# Shaping a nanobody against the SH2 domain of Crk-like protein

We begin with a nanobody of 119 residues that has no settled place on its target: the prediction cannot say with confidence how the two fit together. The target is the SH2 domain of human Crk-like protein. Every structure here is modelled, and every outcome comes from comparing computed interfaces, with nothing measured.

The starting nanobody: QVQLQESGGGLVQAGGSLRLSCAASERIDSFYRLGWYRQAPGKEREFVATITRGGGTKYADSVKGRFTISRDNAKNTVYLQMNSLKPEDTAVYYCAAAALVGRRYFEYWGQGTQVTVSS

The target: WYMGPVSRQEAQTRLQGQRHGMFLVRDSSTCPGDYVLSVSENSRVSHYIINSLPNRRFKIGDQEFDHLPALLEFYKIHYLDTTTLIEPA

Residues are numbered sequentially along each chain, without an antibody numbering scheme. We compare each variant with the parent sequence, meaning the best design up to that point.

## Across the three CDRs

Let's start in the nanobody's CDR2, with Thr50Phe and Lys58Phe. Together they score below the parent sequence, and we leave them behind. Two polar side chains become aromatic rings, but neither design is placed reliably on the target, so we have no contacts to explain the difference.

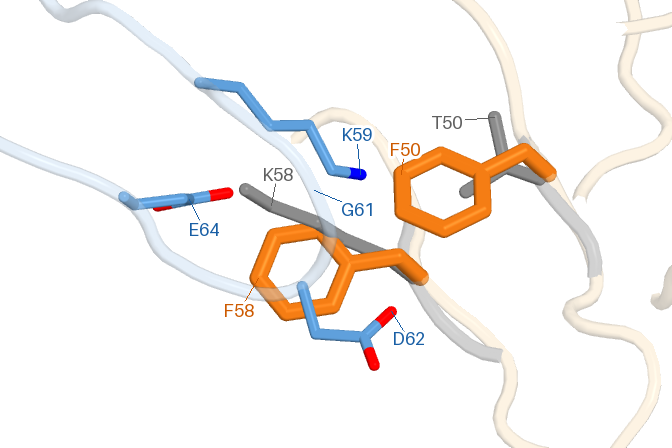
Thr50Phe and Lys58Phe near target Lys59, Gly61, Asp62 and Glu64, with the old binder laid onto the new pose, old side chains in gray, new ones in orange and target residues in blue. Here and below, any dashes link polar atoms that lie close in one sampled model; some don't hold up in repeat predictions, and the text doesn't count them.

Next we pair Tyr32Ser in CDR1 with Leu100Met in CDR3. This variant also comes out behind in the prediction. It trades a ring for a small hydroxyl group and a branched side chain for a flexible one. The docking remains uncertain, and we keep the starting sequence.

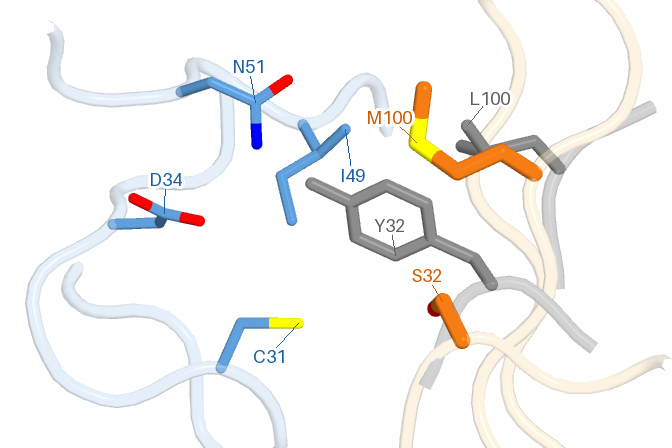
Tyr32Ser and Leu100Met, with target Cys31, Asp34, Ile49 and Asn51.

## The middle of CDR3

Now take Tyr105Phe, which removes a single hydroxyl group. It is predicted to strengthen binding, and it joins the parent sequence. We also get a pose we can read. The binder's Phe105 rests against target Cys31, Val36, His47, Tyr48 and Ile49, and its backbone forms a hydrogen bond with the backbone of His47, in one of the target's strands.

Much of that patch is nonpolar. A reasonable inference is that it suits a plain ring, whereas a tyrosine hydroxyl would have to shed water without finding a good partner.

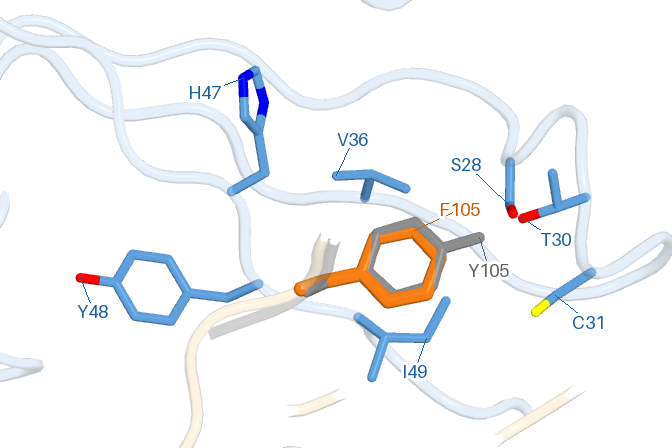
Tyr105Phe, with target residues including Cys31, Val36, His47, Tyr48 and Ile49.

Two residues away, Arg103Leu scores slightly above the parent sequence and is carried forward. The arginine lies against target Tyr48, Ile60 and Leu80, and hydrogen-bonds to the backbone of Tyr79 and Leu80. The leucine keeps only the contact with Tyr48. Elsewhere, binder Arg33 gains a salt bridge to target Asp34, while binder Arg104 loses its packing against Tyr48.

So position 103 makes fewer contacts, yet the design edges ahead. Perhaps leucine covers the tyrosine at less cost than a long, charged side chain, but so small a gain supports only a tentative reading.

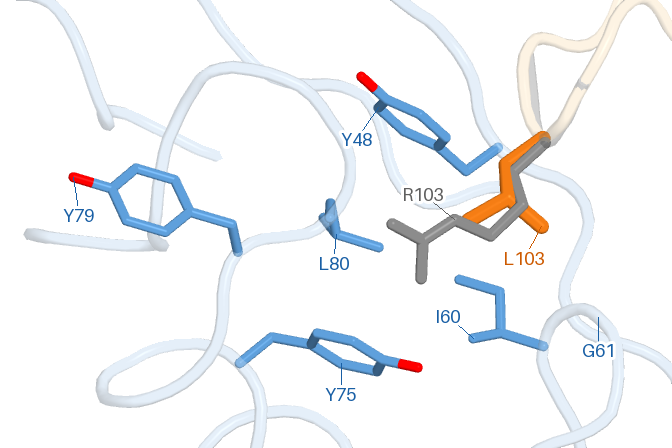
Arg103Leu, with target residues including Tyr48, Ile60, Tyr79 and Leu80.

## The charged side chains of CDR3

Glu107Gln keeps a side chain's size and removes its charge. The mutation is computed to be strongly unfavorable. In the parent sequence, Glu107 sits against target Arg8 and Thr30 and hydrogen-bonds to Thr30; with glutamine, the whole nanobody loses its reliable placement. Since glutamine can also form hydrogen bonds, we might infer that a negative charge near the target's Arg8 matters, although no salt bridge is seen there.

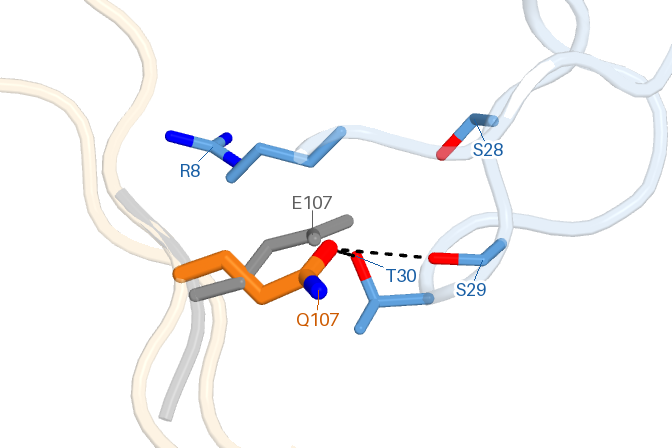
Glu107Gln, with target Arg8, Ser28, Ser29 and Thr30.

What about Arg104Trp? It comes out far behind in the prediction, so arginine stays. The binder's Arg104 forms salt bridges with target Glu41 and Asp81 and a hydrogen bond with Ser46, though it also lies near the target's positively charged Arg44. With tryptophan, no dependable pose emerges. A bulky ring system may be a poor match for these polar partners.

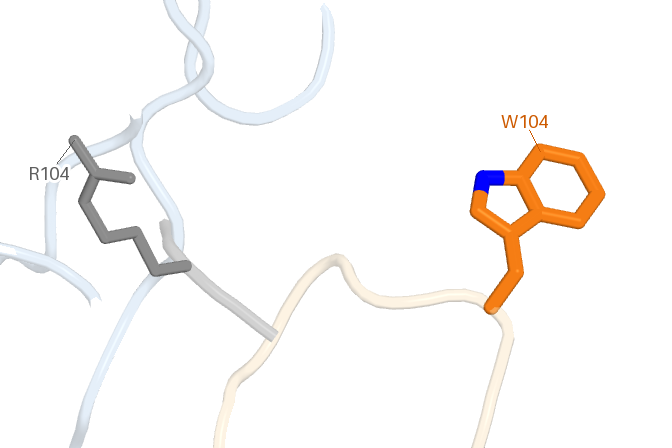
Arg104Trp, with the old binder laid onto the new pose and no target residue close enough to draw.

Back at position 107, Glu107His scores far below the parent sequence. Once again, a pose with glutamate against target Arg8 and Thr30 gives way to an uncertain one. Histidine, like glutamine, is polar without being negative, which fits our reading that the carboxylate matters. We keep Glu107.

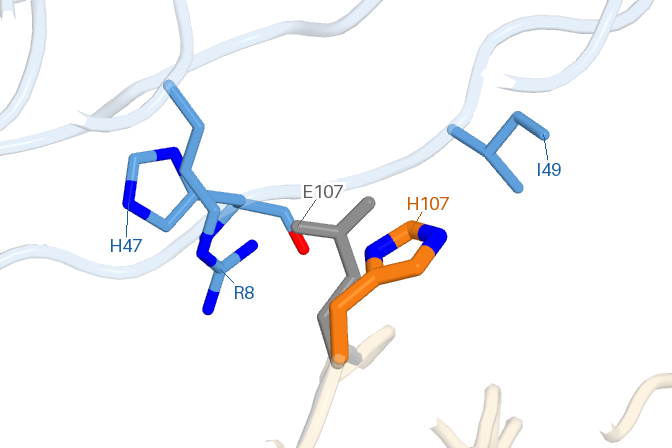
Glu107His, with the old binder laid onto the new pose beside target Arg8, His47 and Ile49.

## CDR1 and CDR2

Here two mutations arrive together, Arg33Ile in CDR1 and Gly54Asp in CDR2. The pair is predicted to strengthen binding greatly, and both enter the parent sequence. Ile33 touches target Cys31, as the arginine does, but gives up the salt bridge to Asp34. Position 54 has no consistent contact with the target before or after. Over in CDR3, Arg104 regains its packing against target Tyr48.

A compact nonpolar side chain may suit the target's Cys31 loop, but this variant alone cannot tell us which mutation deserves the credit.

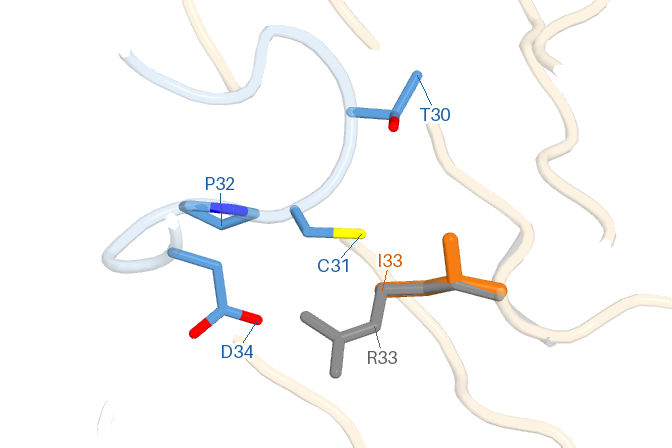
Arg33Ile, with target Thr30, Cys31, Pro32 and Asp34.

## CDR3 from position 104 to position 107

On this new parent sequence, Arg104His is computed to be highly unfavorable, and it is dropped. The arginine's salt bridges to target Glu41 and Asp81 disappear, along with its packing against Tyr48, and the histidine finds no lasting partner. The nanobody also adopts a different pose, so the effect reaches beyond one side chain.

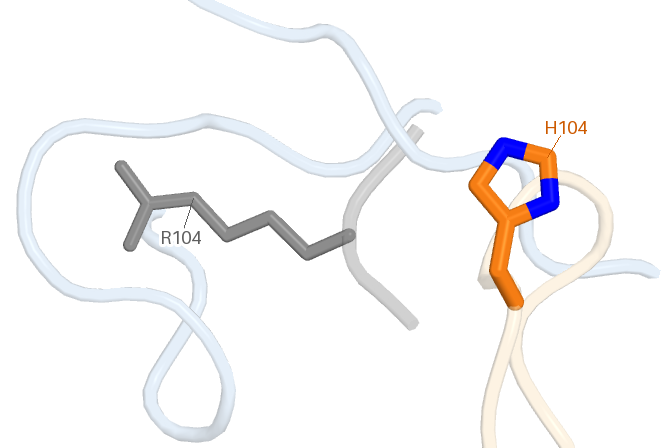
Arg104His, with the old binder laid onto the new pose and no target residue within drawing distance.

Combining Arg104Ile with Glu107Trp is predicted to weaken binding sharply. We replace both the arginine that pairs with target Glu41 and Asp81 and the glutamate that hydrogen-bonds to Thr30, and the placement becomes unreliable. Hydrophobic residues probably serve those polar sites badly, though we cannot divide the loss between them. Neither is kept.

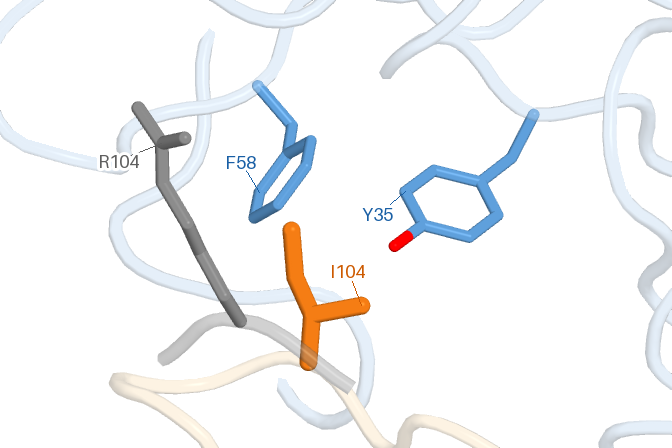
Arg104Ile, with the old binder laid onto the new pose near target Tyr35 and Phe58.

Phe106Tyr adds a hydroxyl group and scores about level with the parent sequence, which stays as it is. Either ring only grazes target Arg8, which may be why the swap matters so little. Binder Arg104 loses its packing against target Tyr48, at no evident cost.

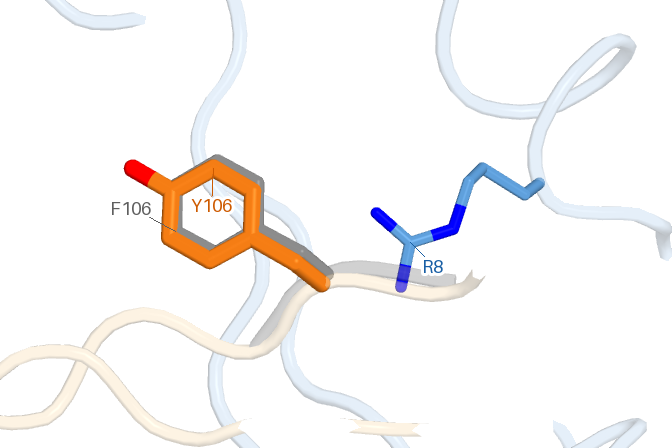
Phe106Tyr, with target Arg8.

Now consider Arg104Lys together with Phe105Ser. This variant comes out far behind in the prediction and is set aside. Lysine keeps the salt bridge to target Asp81 and lies against Ser46 and Tyr48, but loses the bridge to Glu41. Serine preserves the backbone hydrogen bonds that position 105 now makes to target Arg8 and His47, while all the ring's packing vanishes.

The changes spread, too. Binder Tyr32 and Glu107 lose their hydrogen bonds to target Asn51 and Thr30, respectively, and Leu103 loses a contact with target Ile60. Binder Tyr32 and Ile33 pick up packing against target Ile49 and Thr30. Uncovering the nonpolar patch under position 105 is a plausible cause of the drop, but the lysine may contribute.

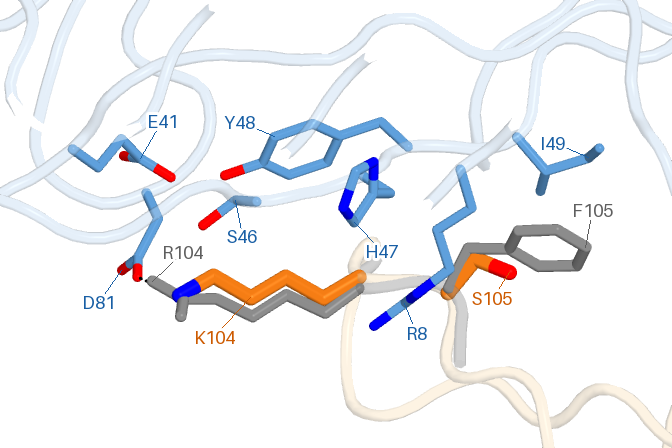
Arg104Lys and Phe105Ser, with target Arg8, Glu41, Ser46, His47, Tyr48, Ile49 and Asp81.

## CDR1 beside the target's Cys31

Ile33Arg restores the original residue while leaving the binder's Asp54 in place. It scores far below the parent sequence, so we keep isoleucine. This variant separates the earlier pair: Ile33 matters, at least when Asp54 is present.

The contacts do little to explain why. Both side chains touch target Cys31, and binder Leu103 and Arg104 even gain packing against target Leu80 and Arg44, respectively. The earlier salt bridge to target Asp34 does not return, so one possibility is that arginine brings a poorly compensated charge into the interface.

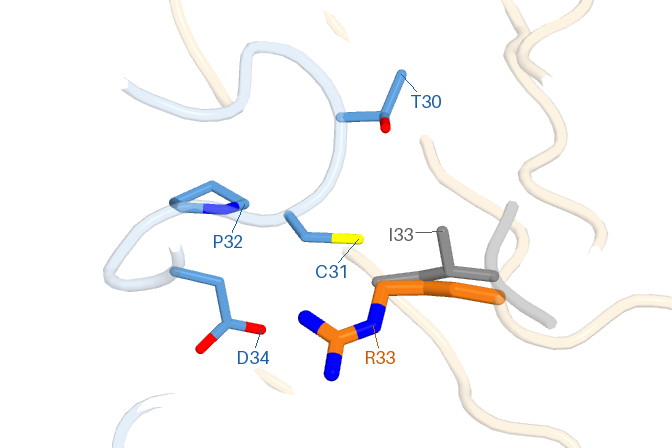
Ile33Arg, with target Thr30, Cys31, Pro32 and Asp34.

## CDR3 and CDR2 revisited

We have met Arg104His and Phe106Tyr separately, and now they come together. The combination is computed to be slightly favorable, and it becomes the parent sequence. His104 lies against target Tyr48 and Asp81 and hydrogen-bonds to Asp81. The arginine's salt bridges are gone, but so is its positive charge beside target Arg44, which may offset the loss. Tyr106 still only brushes target Arg8.

Remember that, on the same parent sequence, the histidine alone scores far lower and the tyrosine alone changes little. The contacts do not explain how Tyr106 makes His104 acceptable, so we should treat this as a small gain belonging to the pair.

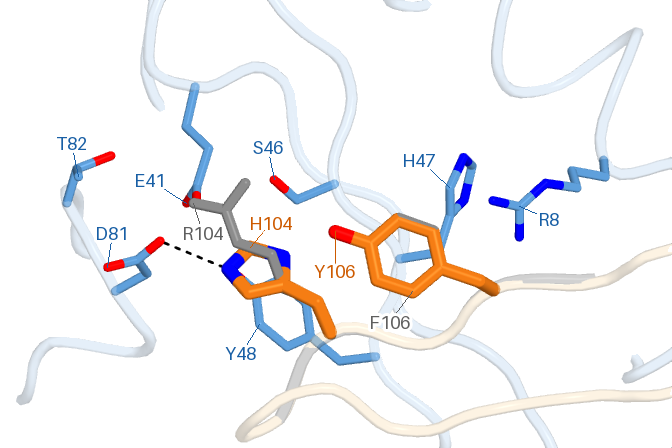
Arg104His and Phe106Tyr, with target residues including Arg8, Glu41, Ser46, Tyr48 and Asp81.

In CDR2, Thr52Ser removes a methyl group and leaves predicted binding essentially unchanged. Neither side chain makes sustained contact with the target, which fits that result. Threonine stays.

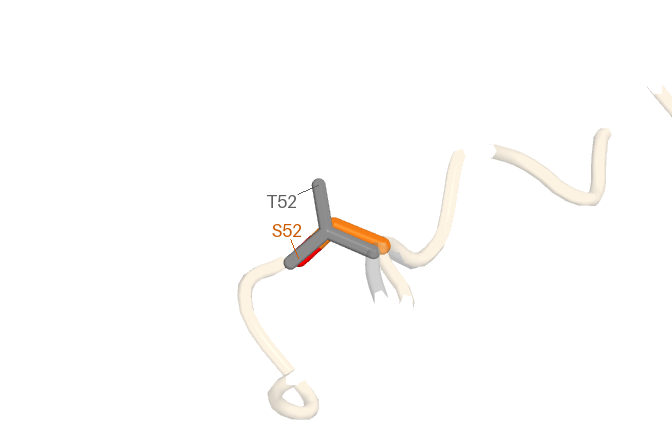
Thr52Ser, with no target residue near enough to be shown.

## What this target wants from a binder

The best design overall carries Arg33Ile, Gly54Asp, Arg103Leu, Arg104His, Tyr105Phe and Phe106Tyr. It scores far above the starting nanobody, and its interface is predicted with moderate confidence.

Its sequence: QVQLQESGGGLVQAGGSLRLSCAASERIDSFYILGWYRQAPGKEREFVATITRDGGTKYADSVKGRFTISRDNAKNTVYLQMNSLKPEDTAVYYCAAAALVGLHFYEYWGQGTQVTVSS

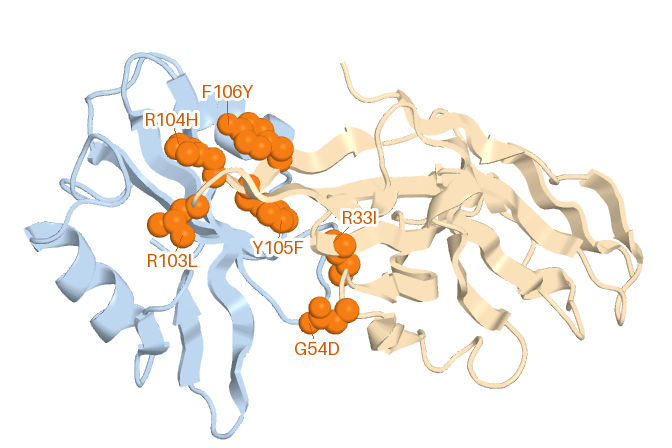
The whole final complex, with the target in pale blue, the binder in pale orange and the side chains that differ from the start as orange spheres.

The predictions favor a binder that lays CDR3 against the target strand containing His47, Tyr48 and Ile49. At its center they favor phenylalanine at 105, with the ring on a largely nonpolar patch and the backbone bonded to His47. Position 107 does best with glutamate, beside target Arg8 and Thr30. Position 104 appears to need a polar side chain that engages target Asp81: arginine, or histidine when Tyr106 accompanies it. At 103, leucine against target Tyr48 and Ile60 has a slight edge over arginine.

Around the target loop from Thr30 to Pro32, the predictions favor isoleucine at binder position 33. Binder Tyr32 shares its contact with target Cys31 and hydrogen-bonds to Asn51. The framework takes part as well, with Tyr37 and Trp109 against target Thr30 and Phe47 against Pro32, though no variant tests these positions.

The changes to avoid, as far as the predictions go, are removing the carboxylate at 107, returning arginine to 33, placing tryptophan at 104, using histidine there without Tyr106, and combining Lys104 with Ser105. They also favor judging a salt bridge in its context, since the best design gives up several along the way.